Target, a post-transcriptional regulator from Erysipelotrichales: MYSINRLPKDIHFLIHSKAFEFGNEGIQKIDAQDIKDYLYNVTWKNKSELEYCDIIDDIMSLSFSVVFDYLKTKVIIEAKNKNISDFNDLIFK

Starting antibody Fv: VH: EVQLQQSGPELVKPGASVKMSCKASGYDFALYSLHWVKQKPGQGLEWIGFIFELLRFRKYNEKFKGKATLTSDKSSSTAYMELSSLTSKDSAVYYCARDLLPGFALAYWGQGTTLTVSS VL: DVLMTQTPLSLPVSLGDQASISCRSSQSVLYNNGNNGLEWYLQKPGQSPKLLIYKGSNRFSGVPDRFSGSGSGTDFTLKISRVEAEDLGVYYCFQTLHFPLTFGGGTKLEIK

This is the structural model for those sequences.
Amino acid sequence: MYSINRLPKDIHFLIHSKAFEFGNEGIQKIDAQDIKDYLYNVTWKNKSELEYCDIIDDIMSLSFSVVFDYLKTKVIIEAKNKNISDFNDLIFK
Amino acid sequence: EVQLQQSGPELVKPGASVKMSCKASGYDFALYSLHWVKQKPGQGLEWIGFIFELLRFRKYNEKFKGKATLTSDKSSSTAYMELSSLTSKDSAVYYCARDLLPGFALAYWGQGTTLTVSS
Amino acid sequence: DVLMTQTPLSLPVSLGDQASISCRSSQSVLYNNGNNGLEWYLQKPGQSPKLLIYKGSNRFSGVPDRFSGSGSGTDFTLKISRVEAEDLGVYYCFQTLHFPLTFGGGTKLEIK
Repeated sequence: MYSINRLPKDIHFLIHSKAFEFGNEGIQKIDAQDIKDYLYNVTWKNKSELEYCDIIDDIMSLSFSVVFDYLKTKVIIEAKNKNISDFNDLIFK
Repeated sequence: EVQLQQSGPELVKPGASVKMSCKASGYDFALYSLHWVKQKPGQGLEWIGFIFELLRFRKYNEKFKGKATLTSDKSSSTAYMELSSLTSKDSAVYYCARDLLPGFALAYWGQGTTLTVSS
Repeated sequence: DVLMTQTPLSLPVSLGDQASISCRSSQSVLYNNGNNGLEWYLQKPGQSPKLLIYKGSNRFSGVPDRFSGSGSGTDFTLKISRVEAEDLGVYYCFQTLHFPLTFGGGTKLEIK
């Protein structure tokens, strides 16, 4: 069991590699922090420890569609007047 | 009412470039992704890529990198696609389409722009 | 790329018949949240495609209830309970989980 609050350096490297895999054009990019935000706020919400293989599986199974949809929804809520409650169901559940 | 109005038909020679437009109305242009789709005559649909202007983000089908360039002008709510080094294989109808939130379902479509590349 | 295979390629029907169109993906399109990244479109002759079904089974606004989508993961079906003349055209499935986003090859619904 590994604490998700103290991830090993090789896991941080894996998250950076995942961000690179998503690759995107234009001025803005999906970076490792965006992937971490998704993992901690969605995948690992209410979790504190996981098996090492489960941590790897959770990172490796991320799709661009899932991460981008999360970021898109988050940015729209922030742009439209922050904390509009009727958008919470679209971001999280 | 969401509307996507595309530019008129184009007849061009091989080797040229063309830039077509998709003007959006009835929604906030920056808050939704706008996609481009190719359809060769009598054939199926092929996804080219999308723009999401709020993040200044663009994603391309690898098959169309180097062929298609997606841009936009937020002030006029208009998306553009430029196709370069045209060949007869580029002759098609090109659609713009806006997705839903959340997800990538293409809910609203332009009327299409017909591109004919002939010598 | 995820290959989307539709069957049949052509589906001749009489008006009032039931119709069933299959779509199979080479990889699962099931999201971790239990939603499927799978849509159905109808393209009538000379028109743009129109969204019918999203997330595998949800009818888009204005779509008649004679259209229903079912399936999960890799195998999906669109059913039309009583075909009307306005339903004729080419049906496409579309997957949205894996980039690049990919369409099926289409199924032409036509009069016998």

Binder residues are labelled HC (heavy chain) or LC (light chain) and numbered sequentially along each chain; unlabelled residues belong to the target. All structures and binding effects described here were computed, and none was measured.

The site comprised a largely helical stretch from S63 to K80 and a loop around G23–Q28. In the starting model, HC F50, F52 and F57 gathered around F68, while HC L31, L54, L55 and L101 covered the V75–I76 patch. K72 formed a salt bridge with HC D99 and a hydrogen bond with HC S33. CDR-H2 paired backbone to backbone with the loop, and the light chain met S65 and V66. Each candidate was built on the incumbent, the best design so far, and compared with it.

## Candidate 1

HC D99L with LC L97Y was predicted to weaken binding greatly. Leucine could not replace the aspartate's salt bridge to K72, and tyrosine added bulk where the backbone of LC L97 had hydrogen-bonded to S65. No reliable pose emerged, and either replacement could have been responsible.

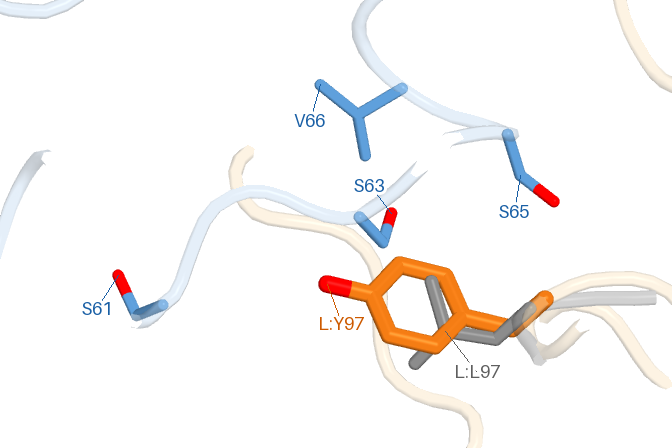
LC L97Y overlaid on the earlier pose near S63, S65 and V66, with the old side chain gray, the new one orange and target residues blue. Each close-up shows one of several predicted models, with close polar atoms joined by dashes; the text follows the consensus of the predictions, so the two can differ.

## Candidate 2

The calculation strongly disfavored HC F52G, HC D99N and LC L97S together. Glycine removed a ring that had lain against F68, K72 and I76, while asparagine kept the shape of HC D99 without its charge. Serine shortened the side chain beside S65. The complex could not be modelled confidently, leaving these costs unresolved.

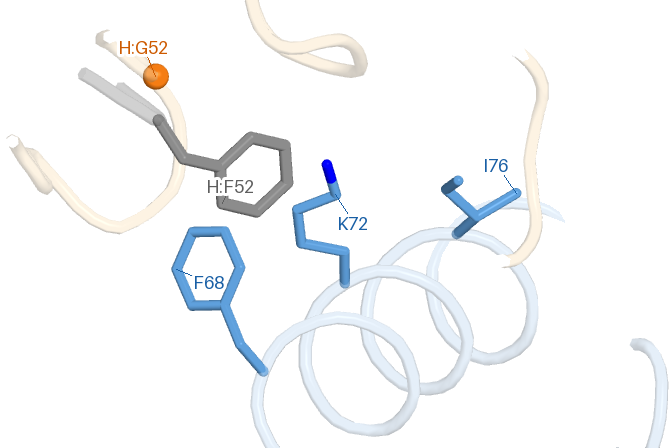
HC F52G with F68, K72 and I76.

## Candidate 3

HC L101Q, LC T96Q and LC L97Q underperformed in silico. The first put a polar amide where leucine had touched K72 and I76. The others changed both residues whose backbones bonded to S65. Such bonds need no particular side chain but do depend on loop shape, which may have suffered; the pose was too uncertain to tell.

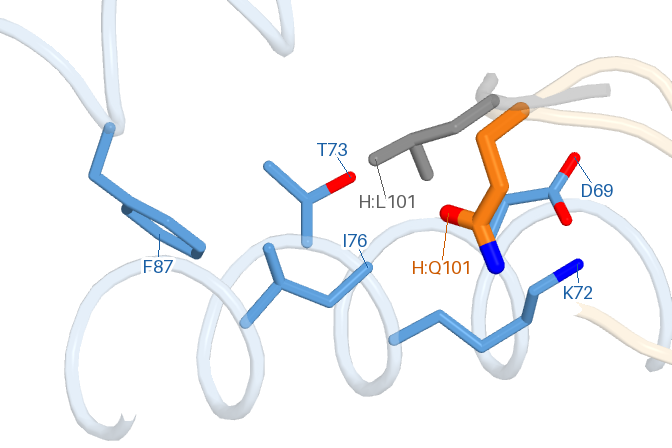
HC L101Q near D69, K72, T73 and I76.

## Candidate 4

For HC K59P alone, the predicted effect was negative. Lysine had hydrogen-bonded to the backbone of F22 and G23 while resting against F64. Proline kept only the F64 contact, and the bond from HC S33 to K72 also disappeared. New backbone bonds to K72 and S63 did not compensate, suggesting that the lysine's reach to the loop mattered.

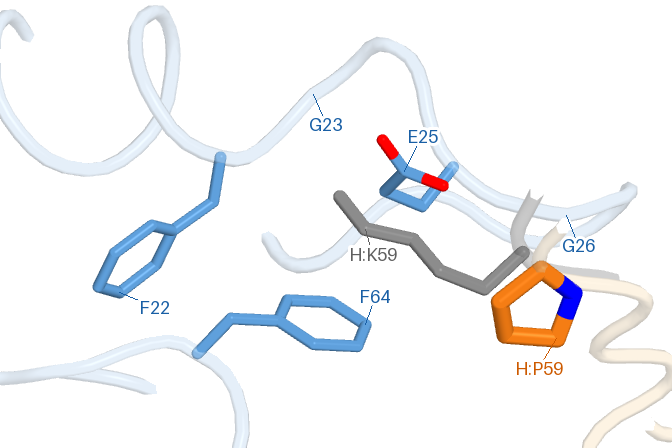
HC K59P with F22, G23 and F64.

## Candidate 5

The single replacement HC F50A was predicted to be very harmful. The phenylalanine had nestled against F64 and F68, and with only a methyl group left, no dependable pose was found. Its ring probably filled an essential part of this aromatic cluster.

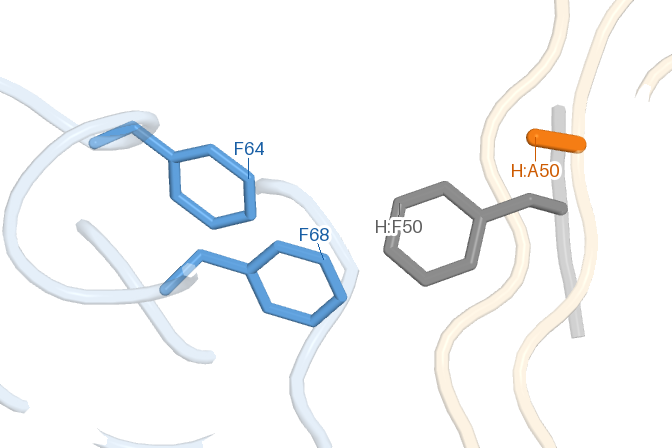
HC F50A beside F64 and F68.

## Candidate 6

Pairing HC D99G with LC H98Y was disfavored by the calculation. Tyrosine settled against S63, whereas histidine had only grazed S65. Glycine, however, made no lasting target contact, and K72 lost both its salt bridge and its bond to HC S33. The complex could thus still be modelled without the aspartate, but the added contacts apparently could not make up for it.

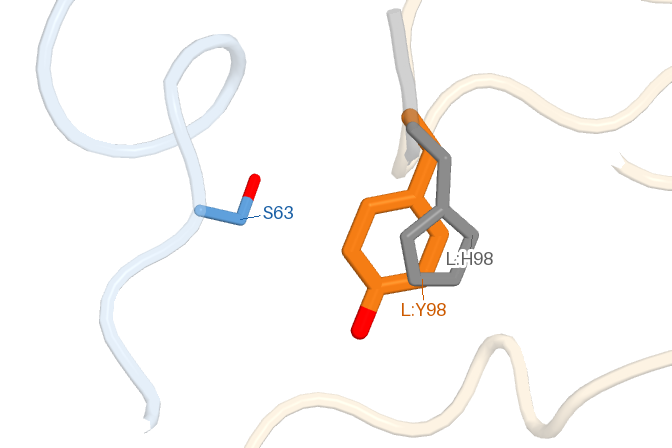
LC H98Y next to S63.

## Candidate 7

HC L31Y, HC F52I and HC P102D were together predicted to weaken binding. They enlarged a residue touching I76, replaced the ring spanning F68, K72 and I76 with a branched chain, and put an acid where proline had brushed D69 and L90. Repulsion from D69 was conceivable, but without a trustworthy pose no cause could be assigned.

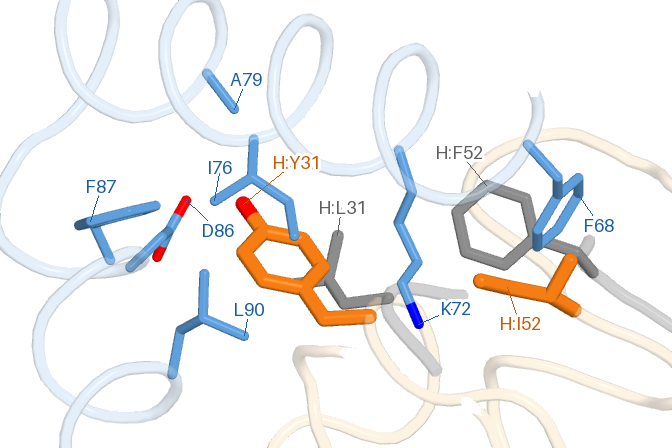
HC L31Y and HC F52I near F68, K72, I76 and A79.

## Candidate 8

HC R56K, HC R58I and HC L101P outperformed the incumbent in silico. HC K56 preserved the backbone bond and packing with I27. HC I58 kept the backbone bond to E25 and added contact with G26; its β-branched side chain may have suited this strand-like pairing. HC P101 only just reached K72, and contact with I76 was lost there and at HC L31 and L54. Although the contacts did not readily explain the gain, all three replacements were carried forward.

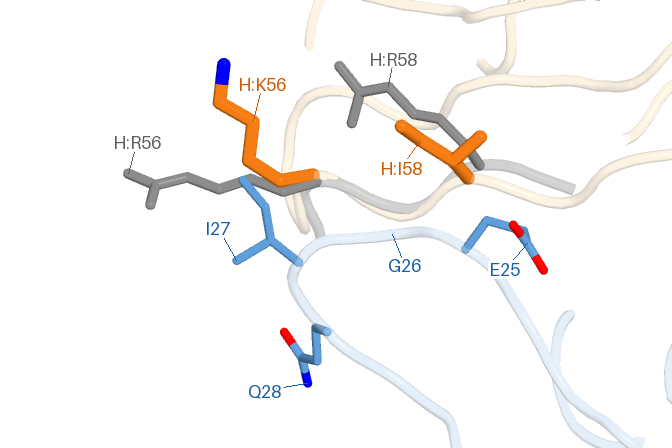
HC R56K and HC R58I along E25, G26, I27 and Q28.

## Candidate 9

The reversion HC P101L had a negative predicted effect. Leucine regained its packing against K72 and I76, and HC P102 reached L90, but HC S33 lost its bond to K72. This isolated proline as the better residue in this background, perhaps because it held CDR-H3 in a shape that suited the polar contacts around K72.

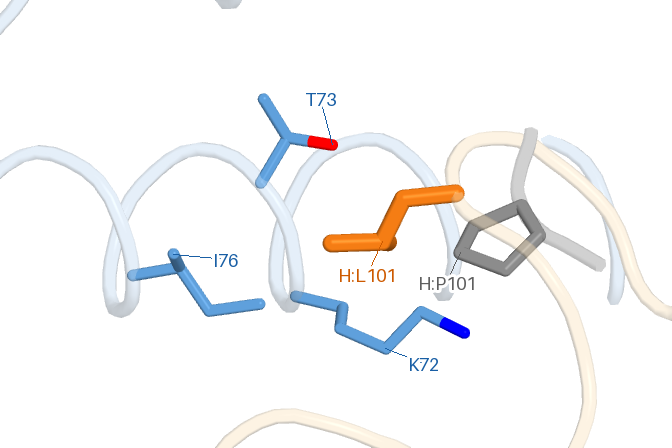
HC P101L with K72, T73 and I76.

## Candidate 10

Combining HC F50Y, HC K56R and HC K59Y was predicted to weaken binding sharply. The pose shifted, with HC Y50 touching F68 but no longer F64, and HC R56 losing the pairing with I27. HC Y59 lay against I27 and F64 without bonding to F22 or G23. Arginine had paired with I27 in the starting design, so the tyrosines were the likelier source of disruption.

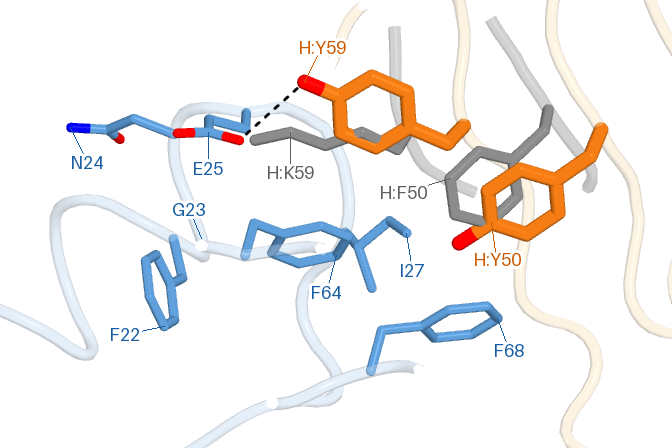
HC K59Y and HC F50Y near F22, G23, I27, F64 and F68.

## Candidate 11

HC Y32F, HC D99W and HC G103R underperformed by a wide margin in silico, yielding no credible pose. HC Y32 had made no persistent target contact. Tryptophan removed the charge partner of K72, while arginine added bulk and positive charge where glycine's backbone had bonded to D69. Crowding near K72 was a plausible explanation.

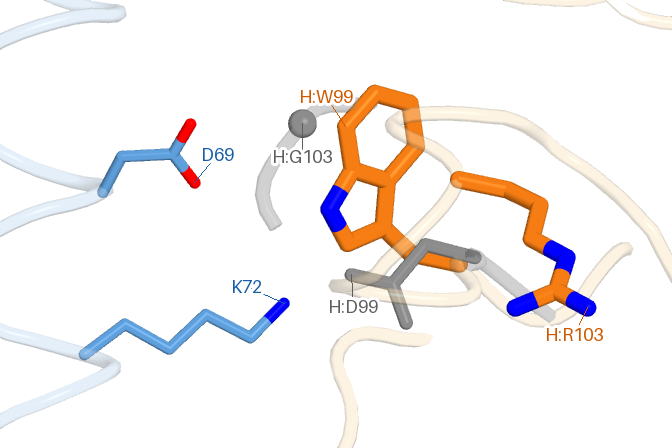
HC D99W and HC G103R overlaid on the earlier pose, with D69 and K72.

## Candidate 12

On its own, LC N32P was predicted to strengthen binding. Asparagine had no stable contact with the target, whereas proline packed against V66. Across the interface, HC P101 also reached I76 and HC F104 reached D69. The ring probably offered V66 a small nonpolar partner while stiffening CDR-L1. This candidate became the incumbent.

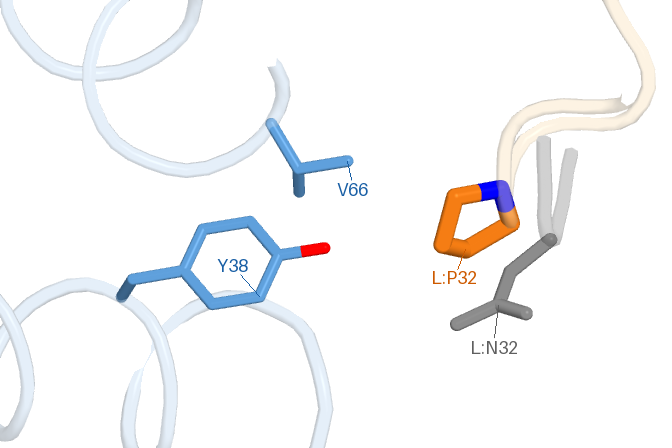
LC N32P with Y38 and V66.

## Candidate 13

HC F57L with LC F99M was favored by the calculation. HC F57 had touched N24, Q28, K29, I30, F64 and F68, while leucine retained only F68. Methionine kept F64 but gave up S65, and the heavy-chain contacts just gained with I76 and D69 disappeared. Relief of crowding was possible, though the contacts alone did not account for the improvement. Both replacements were kept.

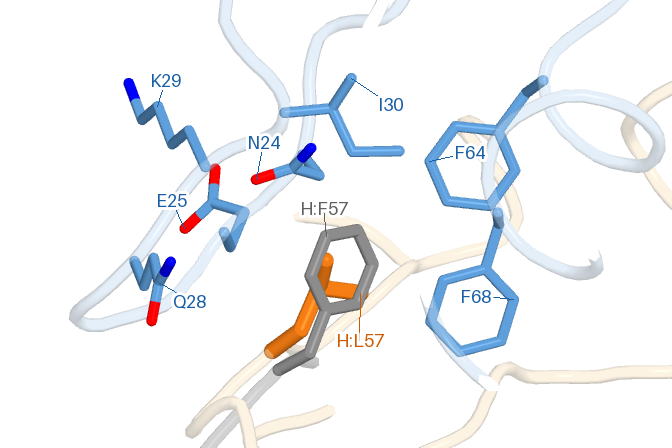
HC F57L among N24, Q28, I30, F64 and F68.

## Candidate 14

HC L57I, HC K59S and the reversion LC M99F were predicted to be harmful in combination. Isoleucine added N24 and Q28 to its F68 contact, and phenylalanine recovered S65. Serine still touched F64 but made no bonds to F22 or G23, and K72 lost contact with HC S33 and P101. The lost hydrogen bonds may have outweighed the extra packing.

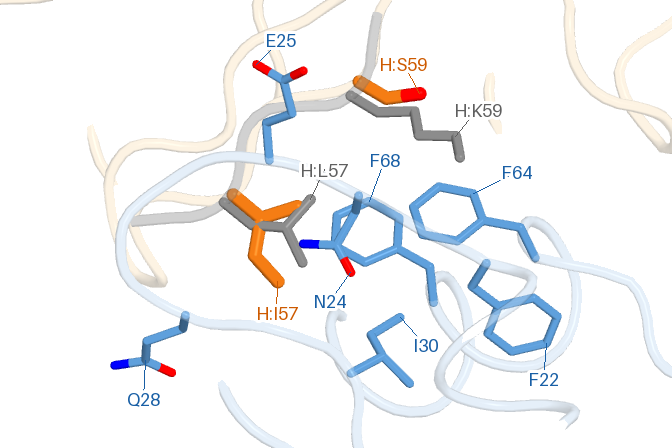
HC L57I and HC K59S near F22, N24, Q28, F64 and F68.

## Candidate 15

The predicted effect of HC L31V, HC F52Y and HC K59I was strongly negative. Valine gave up the leucine's contact with K80 and only skimmed K72 and I76. Tyrosine held F68 and K72 but lost V75 and I76, perhaps because its hydroxyl suited that nonpolar patch poorly. Isoleucine packed against N24 and F64 but had no amino group to offer F22 and G23.

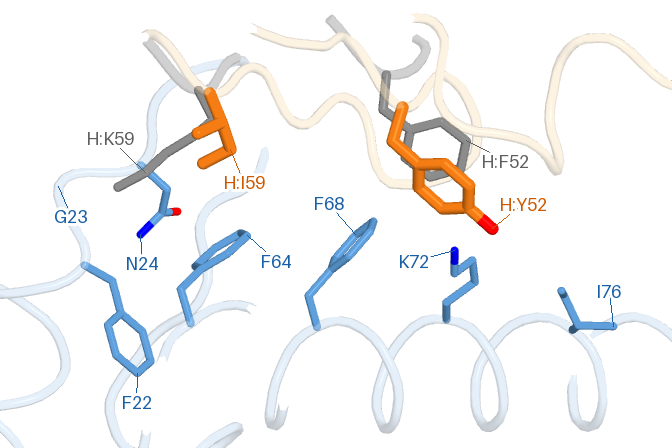
HC F52Y and HC K59I with F22, G23, F64, F68, K72 and I76.

## The resulting design and its target

Candidate 13 was the best overall, with a confidently modelled interface and predicted binding far better than at the start. It carried HC R56K, F57L, R58I and L101P, together with LC N32P and F99M.

Its sequence: VH: EVQLQQSGPELVKPGASVKMSCKASGYDFALYSLHWVKQKPGQGLEWIGFIFELLKLIKYNEKFKGKATLTSDKSSSTAYMELSSLTSKDSAVYYCARDLPPGFALAYWGQGTTLTVSS VL: DVLMTQTPLSLPVSLGDQASISCRSSQSVLYPNGNNGLEWYLQKPGQSPKLLIYKGSNRFSGVPDRFSGSGSGTDFTLKISRVEAEDLGVYYCFQTLHMPLTFGGGTKLEIK

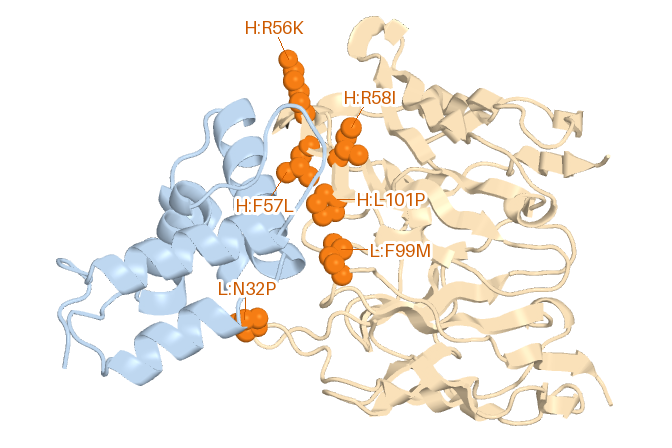
The final complex, with the target pale blue, the binder pale orange and side chains that differ from the start shown as orange spheres.

The predictions favored a hydrophobic core over F64, F68, V75 and I76, built on phenylalanines at HC 50 and 52, with HC F104 and the leucines at HC 54 and 55 alongside. The evidence was most direct for HC F50, since HC F52 changed only with other residues. Leaner side chains at HC 57 and LC 99 were favored as a pair.

Around that core, the calculations preferred an acid at HC 99 for K72, lysine at HC 59 for the backbone of F22 and G23, and intact backbone bonds from CDR-H2 to E25 and I27 and from CDR-L3 to S65. The bond from HC S33 to K72 vanished in every disfavored candidate that retained a pose. Proline was preferred at HC 101 beside K72 and at LC 32 against V66.

The changes to avoid, by these predictions, were shrinking or hydroxylating the core rings, removing the charge at HC 99, and trading the hydrogen bonds of HC K59 for packing. Additional contacts alone were a poor guide to predicted binding.